User: The target is a TetR/AcrR family transcriptional regulator from Faecalibacterium: MKQTAPSVSPMSNEARNSYVIGQITDALLGLLRSKPIEEVSISELCSAAGVGRASFYRNFASKEAVLQRQDEVLLRQWQKDYDAAKAQDEAAGREPVNLMVSLLLFYKEHRDFYTLVYRNDSRILLDTILKVCGLTPEDANAVAYAKAFIAYGIYGAVSEWIGRGMTESAEELAALMAQSQQPQA

The starting minibinder is: MSEFSRDILEFMAIGYAFRTRLVYARIEKYPGNYSPEQVKKIEDFEQAVKDYLDEEFEKVDAQ

In silico complex, binder last:
């Protein structure tokens, strides 16, 4: 019987899991281009990804969790890049790019994914904005309501912009949102 | 001590400015939907949100 003789190093357990997660994610995003997430069965998703149902459930509790995890991966990368750019600008004495513009540029950079998120589970967008605004279960009710009021405003603008095809630049949308305390003379 | 850095507070201030503009635009567009008492309650709540943000900015400015 012929031995397996790889010319490349065997994948680690972490690399194998990352590969399977990537296959499931790509398969789900592909299916969502043609139908809503409610119409995607776990069997269909696993078949499209080329993985067994056991492999799926080892990595995800649900198909919705696949979108949530991909969002977390992308946001983690964005947060690292934002923090590094902010530190670099501060060290050079430059004014850093504001957080709103940075986040909107990030959504625009990943527009294919965030269009599917908008269509299928827009709560993911809201949850990100609520987290940036620091809403926690430990907040006093009045504080929680203040943070929610703010976050829903941002969510409304961002989700509508995504749903309409992100036609304004990040800077244009941020400026539009910032302009609301104008005196009515 | 603020729970927020200045960049997060500025992000929230943009959201506040936008949200309040939408609220007042709707009141202006549909004035028959709102009594003066309801408008006052809306104004009071929005002022409370502004006061919260102002307090947090003061904490950041004191650091």

Where do they meet?

Reply: Two binder helices and the loop before them cover a largely helical, hydrophobic site, including target L99, M100, C133, F149, I150 and M177. All structures and binding changes here are computed, not measured. Residues numbered up to 63 below are the binder's; higher numbers are the target's. Each design is compared with the parent sequence, the best so far.

User: Binder F11 nestles among target L99, M100, L103, V132, C133 and I154, Y16 touches F149, and Y52 touches V143. True or false: F11->L, Y16->N and Y52->I weaken binding.

Reply: True, predicted binding is far weaker, with no reliable placement on the target. Removing three aromatic rings probably costs hydrophobic packing.

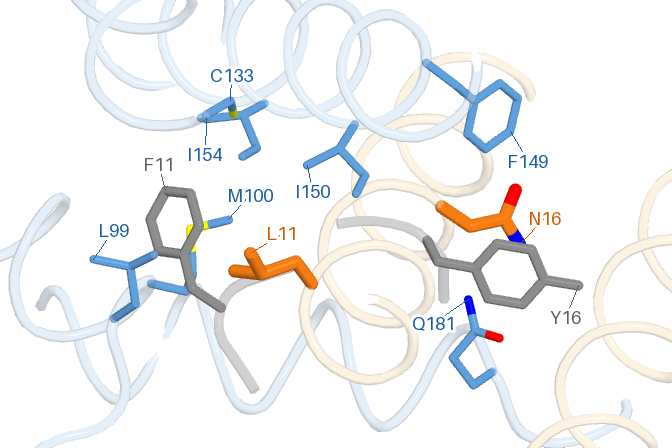
F11->L and Y16->N near target L99, M100 and F149, with old side chains gray, new ones orange and target residues blue. Here and below, any dashes link polar atoms that lie close in one sampled model; the discussion ignores those that don't recur across predictions.

User: Binder E3 forms a salt bridge with target K147, F4 rests on C133 and K147, and F11 fills its hydrophobic pocket. Is E3->R, F4->L and F11->L worth pursuing?

Reply: No, it is predicted to bind far worse, and its position is uncertain. Arginine may repel K147, while the leucines may underfill both sites.

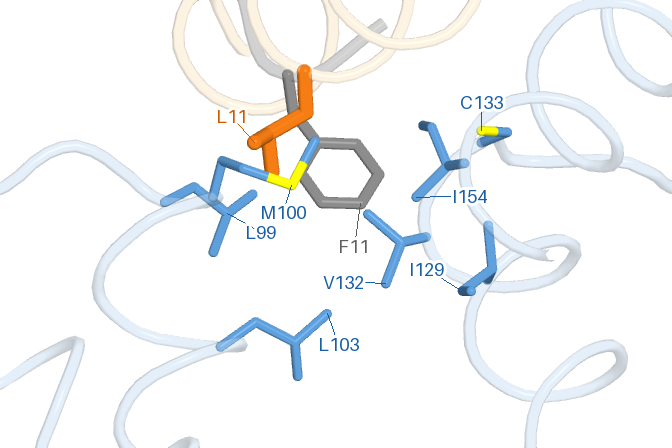
F11->L overlaid on the parent's pose, among target L99, L103 and I154.

User: Besides the E3 salt bridge, binder A17 touches target A178, and F18 covers G153, A157 and M177. How would you classify E3->M, A17->I and F18->M?

Reply: Strongly affinity-reducing in the model, which finds no dependable complex. Lost charge, crowding at 17 or the missing ring could each contribute.

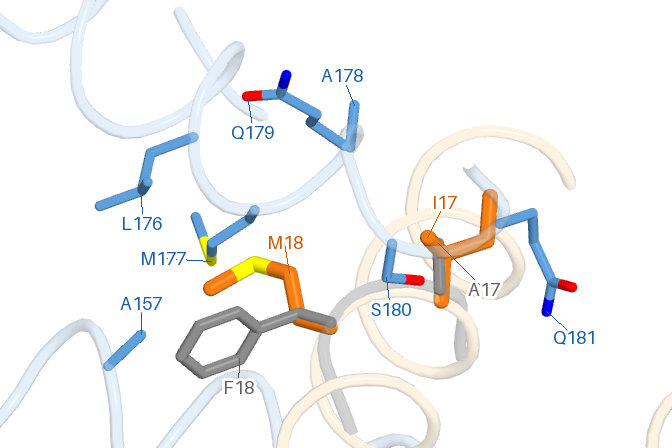
F18->M and A17->I overlaid on the parent's pose, near target A157, M177 and A178.

User: Binder I8 grazes target L99 and V132, F45 meets Y145 and F149, and L53 meets I150. Do I8->L, F45->L and L53->I tighten or loosen binding?

Reply: They loosen it greatly, by the prediction, leaving the docking unresolved. All three remain hydrophobic, suggesting that shape matters too.

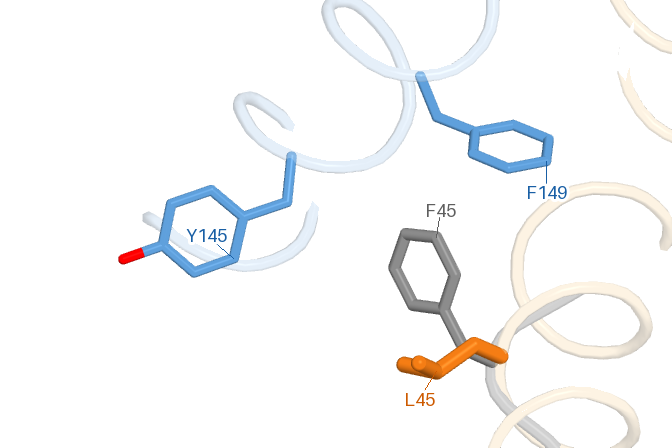
F45->L overlaid on the parent's pose, beside target Y145 and F149.

User: Near pocket residue F11, binder I14 touches target M100, M177 and A178, while R21 hydrogen-bonds to the L176 and Q179 backbone. Do F11->P, I14->T and R21->K improve on the parent sequence?

Reply: No, a large predicted step backward, without a trustworthy pose. Proline may disrupt the first helix, though its effect is not isolated.

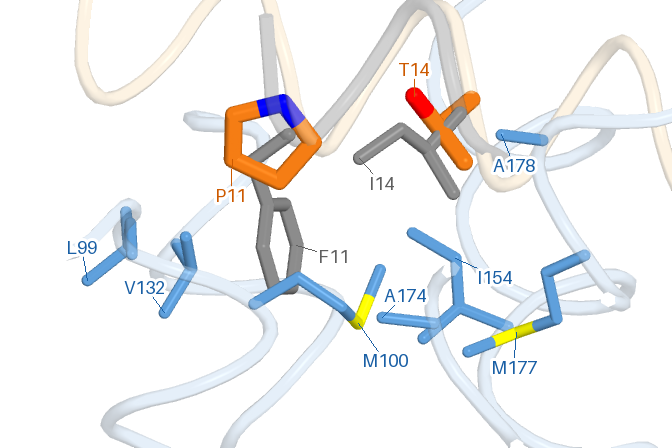
F11->P and I14->T overlaid on the parent's pose, near target M100 and M177.

User: Binder E3 and F4 both contact target K147, and F45 lies against Y145 and F149. If we make E3->N, F4->Y and F45->M, do we lose affinity?

Reply: Yes, computed affinity falls sharply, and no clear arrangement emerges. Losing the salt bridge or aromatic packing, or burying a hydroxyl, might explain it.

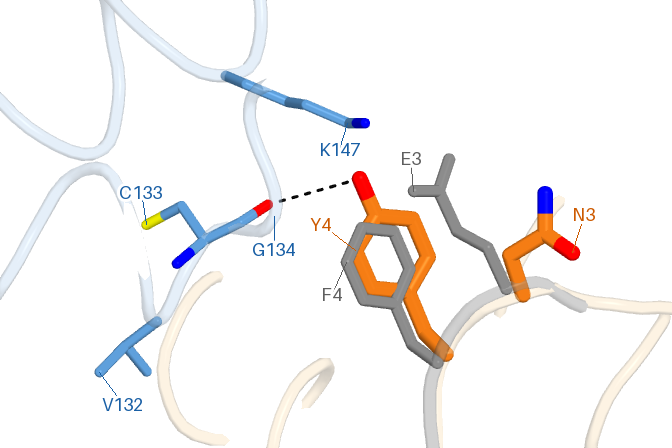
F4->Y and E3->N near target C133 and K147.

User: Binder I14 sits against target M100, M177 and A178. True or false: I14->A alone weakens binding.

Reply: False, predicted binding strengthens, and this becomes the parent sequence. Alanine keeps M177 and A178 but gives up M100. A small, helix-favoring residue may fit more comfortably here.

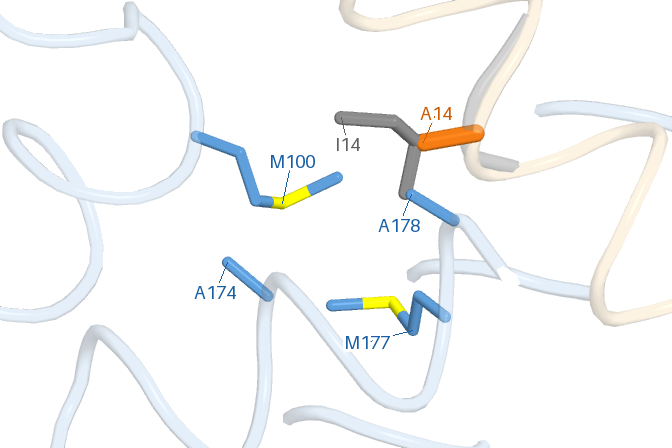
I14->A beside target M100, M177 and A178.

User: Binder I8 brushes target L99 and V132, F18 touches A157 and M177, and R21 bonds to the L176, M177 and Q179 backbone. Is I8->A, F18->L and R21->M worth pursuing?

Reply: No, modelled binding is far worse, with no settled pose. Methionine cannot replace arginine's hydrogen bonds, and the smaller residues at 8 and 18 probably pack less well.

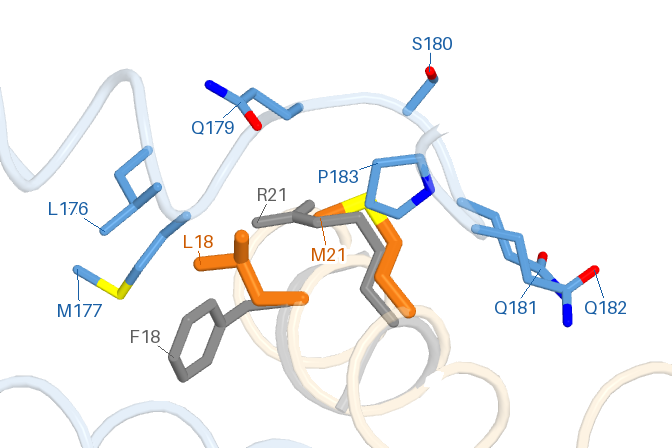
R21->M and F18->L overlaid on the parent's pose, near target L176, M177 and Q179.

User: Binder F11 occupies the pocket, F18 meets target A157 and M177, and L53 meets I150. Classify F11->A, F18->Y and L53->M.

Reply: Strongly affinity-reducing, as predicted, and the binder cannot be placed reliably. Alanine would leave the pocket mostly empty, although the other substitutions may also hurt.

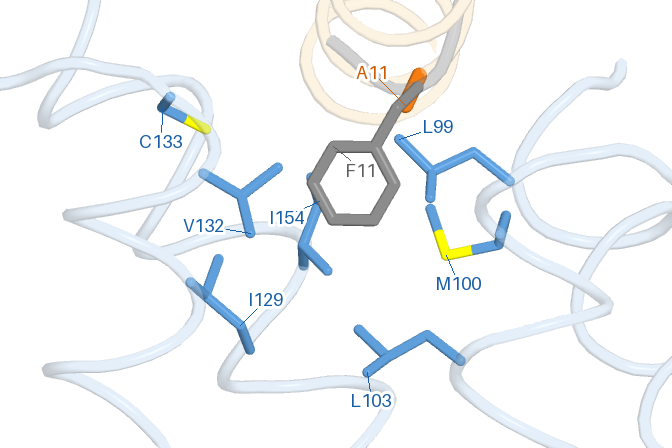
F11->A overlaid on the parent's pose, among target L99, L103 and V132.

User: Binder E3 pairs with target K147, A14 touches M177 and A178, and V49 touches A146, F149 and I150. With E3->Q, A14->R and V49->I, is binding tightened or loosened?

Reply: Much loosened, by the look of the prediction, with the geometry in doubt. Glutamine removes the charge pairing, and larger residues may crowd positions 14 and 49.

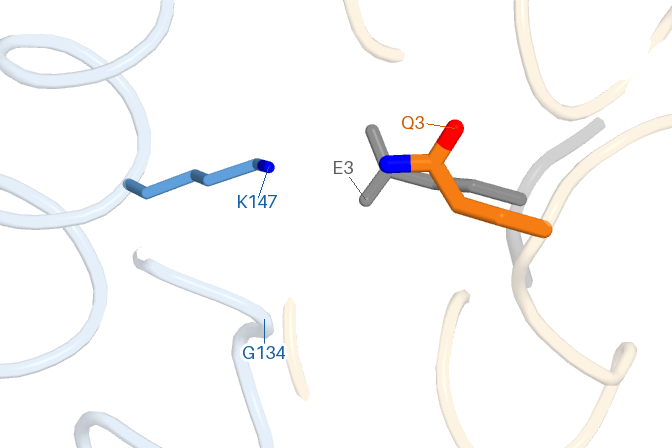
E3->Q overlaid on the parent's pose, near target G134 and K147.

User: Binder R19 touches target F149 and G153 and hydrogen-bonds to the F149 backbone; A13 and E43 lack stable contacts. Are A13->S, R19->N and E43->H an improvement?

Reply: Yes, a predicted improvement, and all three join the parent sequence. N19 keeps arginine's contacts, while S13 and H43 gain none. Target F149 now meets binder V23 instead of Y16, T20 and E46. Asparagine may supply the same bond with less bulk, but the credit cannot be assigned.

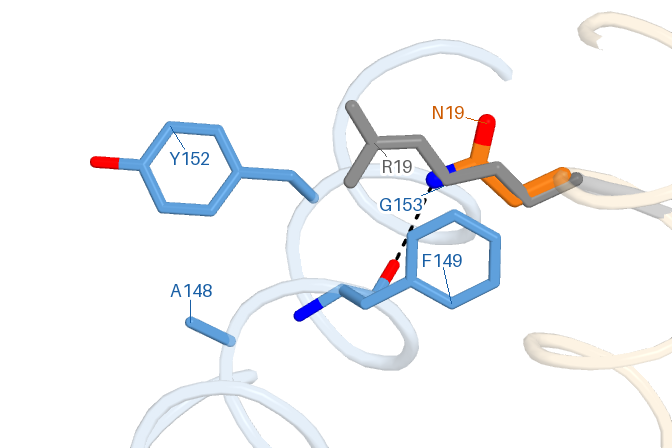
R19->N beside target F149, Y152 and G153.

User: Binder D7 hydrogen-bonds to target Y82 and pairs with K86, F11 fills the pocket, and R21 bonds to the backbone around L176. With D7->N, F11->Y and R21->H, do we lose affinity?

Reply: Yes, expected affinity drops steeply, and no credible complex forms in the model. Plausible causes are the lost salt bridge, a hydroxyl in a nonpolar pocket and histidine's shorter reach.

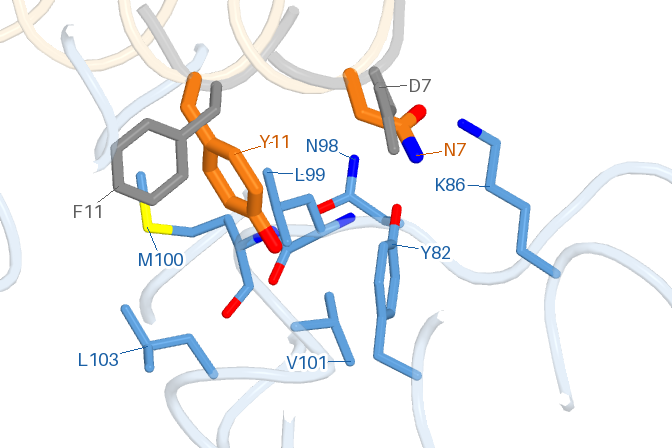
F11->Y and D7->N overlaid on the parent's pose, near target Y82, K86 and L99.

User: Binder Y24 has no persistent target contact. True or false: Y24->L weakens binding.

Reply: True, it is predicted to be weaker. L24 makes no lasting contact either, and target F149 trades binder V23 for Y16 and T20. These contacts do not clearly explain the loss.

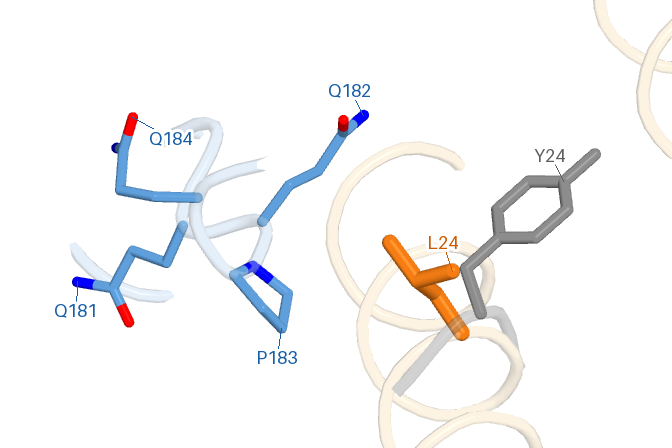
Y24->L with target Q181, Q182, P183 and Q184.

User: Binder L22, Y24 and E46 all lack consistent target contacts. Is L22->M, Y24->L and E46->I worth pursuing?

Reply: Yes, it is predicted to bind better and becomes the parent sequence. I46 lightly brushes target F149, which regains binder Y16 and loses V23; M22 and L24 make no stable contact. Since Y24->L alone hurts, one or both partners presumably compensate, perhaps by making the surface near F149 less polar.

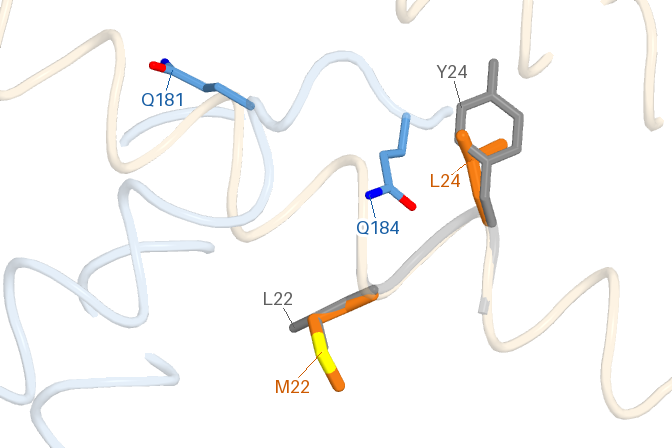
Y24->L and L22->M with target Q181 and Q184.

User: Binder F18 lies across target G153, A157 and M177. Classify F18->P.

Reply: Strongly affinity-reducing in the prediction. P18 keeps only M177, and binder A14 loses A178, although Y52 gains A146 and K147. Proline probably both uncovers the shallow patch and distorts the helix.

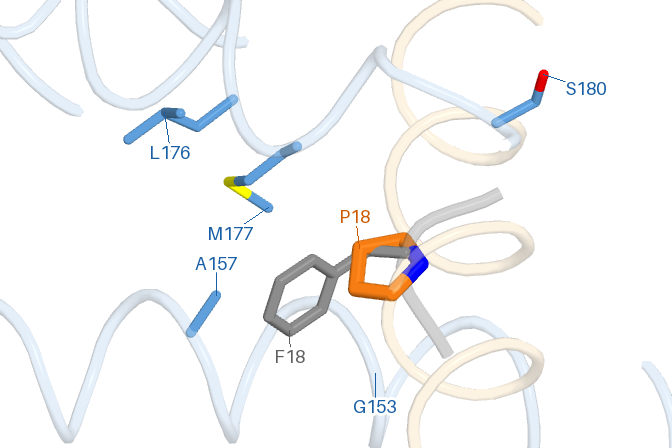
F18->P beside target G153, A157 and M177.

User: Binder S13 has no stable contact, T20 skims target F149, and V49 sits against A146, F149 and I150. Do S13->L, T20->M and V49->W tighten or loosen binding?

Reply: Predicted binding loosens greatly, with no convincing pose. Tryptophan may be too large for valine's space, though it is not tested alone.

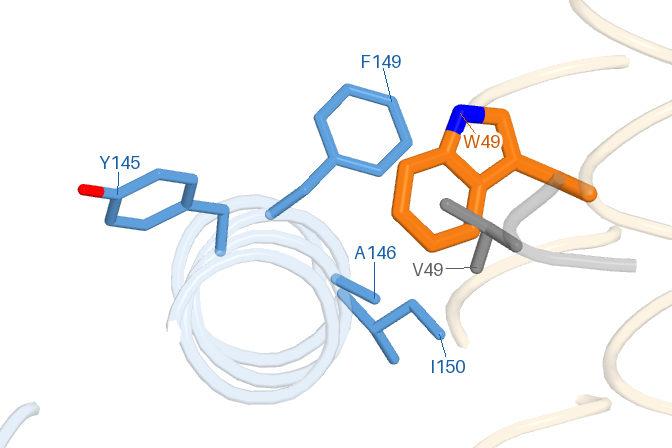
V49->W near target A146, F149 and I150.

User: Binder D7 engages target Y82 and K86, I8 grazes L99 and V132, and S13 has no regular partner. Do D7->I, I8->V and S13->Q improve on the parent sequence?

Reply: No, a large computed step backward, with uncertain placement. Isoleucine can form neither of aspartate's polar interactions, which likely contributes.

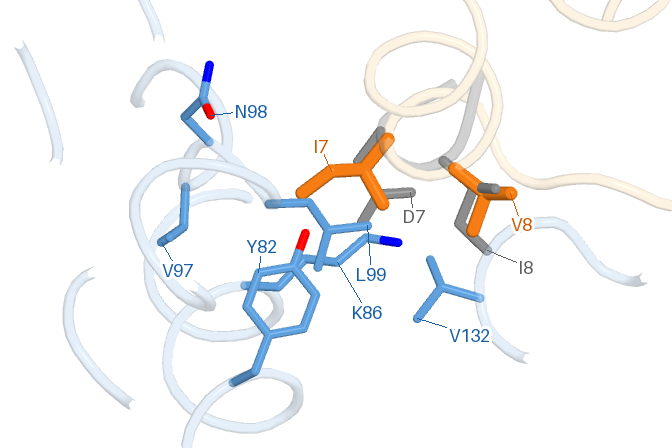
D7->I and I8->V overlaid on the parent's pose, near target Y82, K86 and L99.

User: Which design is best overall?

Reply: The one carrying A13->S, I14->A, R19->N, L22->M, Y24->L, E43->H and E46->I. It is predicted to bind far better than the start, with a confidently modelled interface.

Its sequence is: MSEFSRDILEFMSAGYAFNTRMVLARIEKYPGNYSPEQVKKIHDFIQAVKDYLDEEFEKVDAQ

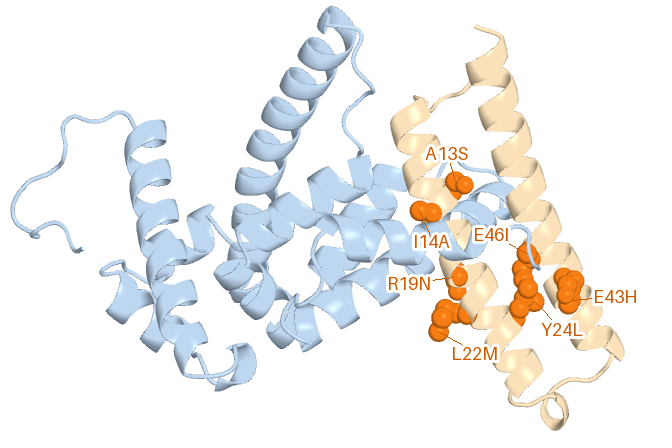
The final complex, with the target pale blue, the binder pale orange and substituted side chains as orange spheres.

User: What does this target want from a binder?

Reply: The predictions favor phenylalanine at binder 11, in the hydrophobic pocket, and at 18, over target G153, A157 and M177. Binder F4 and M12 cover target C133, while Y16, F45, V49, Y52 and L53 supply aromatic and aliphatic packing along target V143 to I150.

They also favor keeping acidic residues at binder 3 and 7, facing target K147 and K86, and side chains at 19 and 21 that donate hydrogen bonds to the target backbone, here asparagine and arginine. Alanine is preferred to isoleucine at 14.

They disfavor proline in the first helix, and combinations that replace the central phenylalanines, remove salt bridges or add bulk at 14 or 49. Most of that evidence comes from grouped substitutions; among these interface positions, only 14 and 18 are tested alone.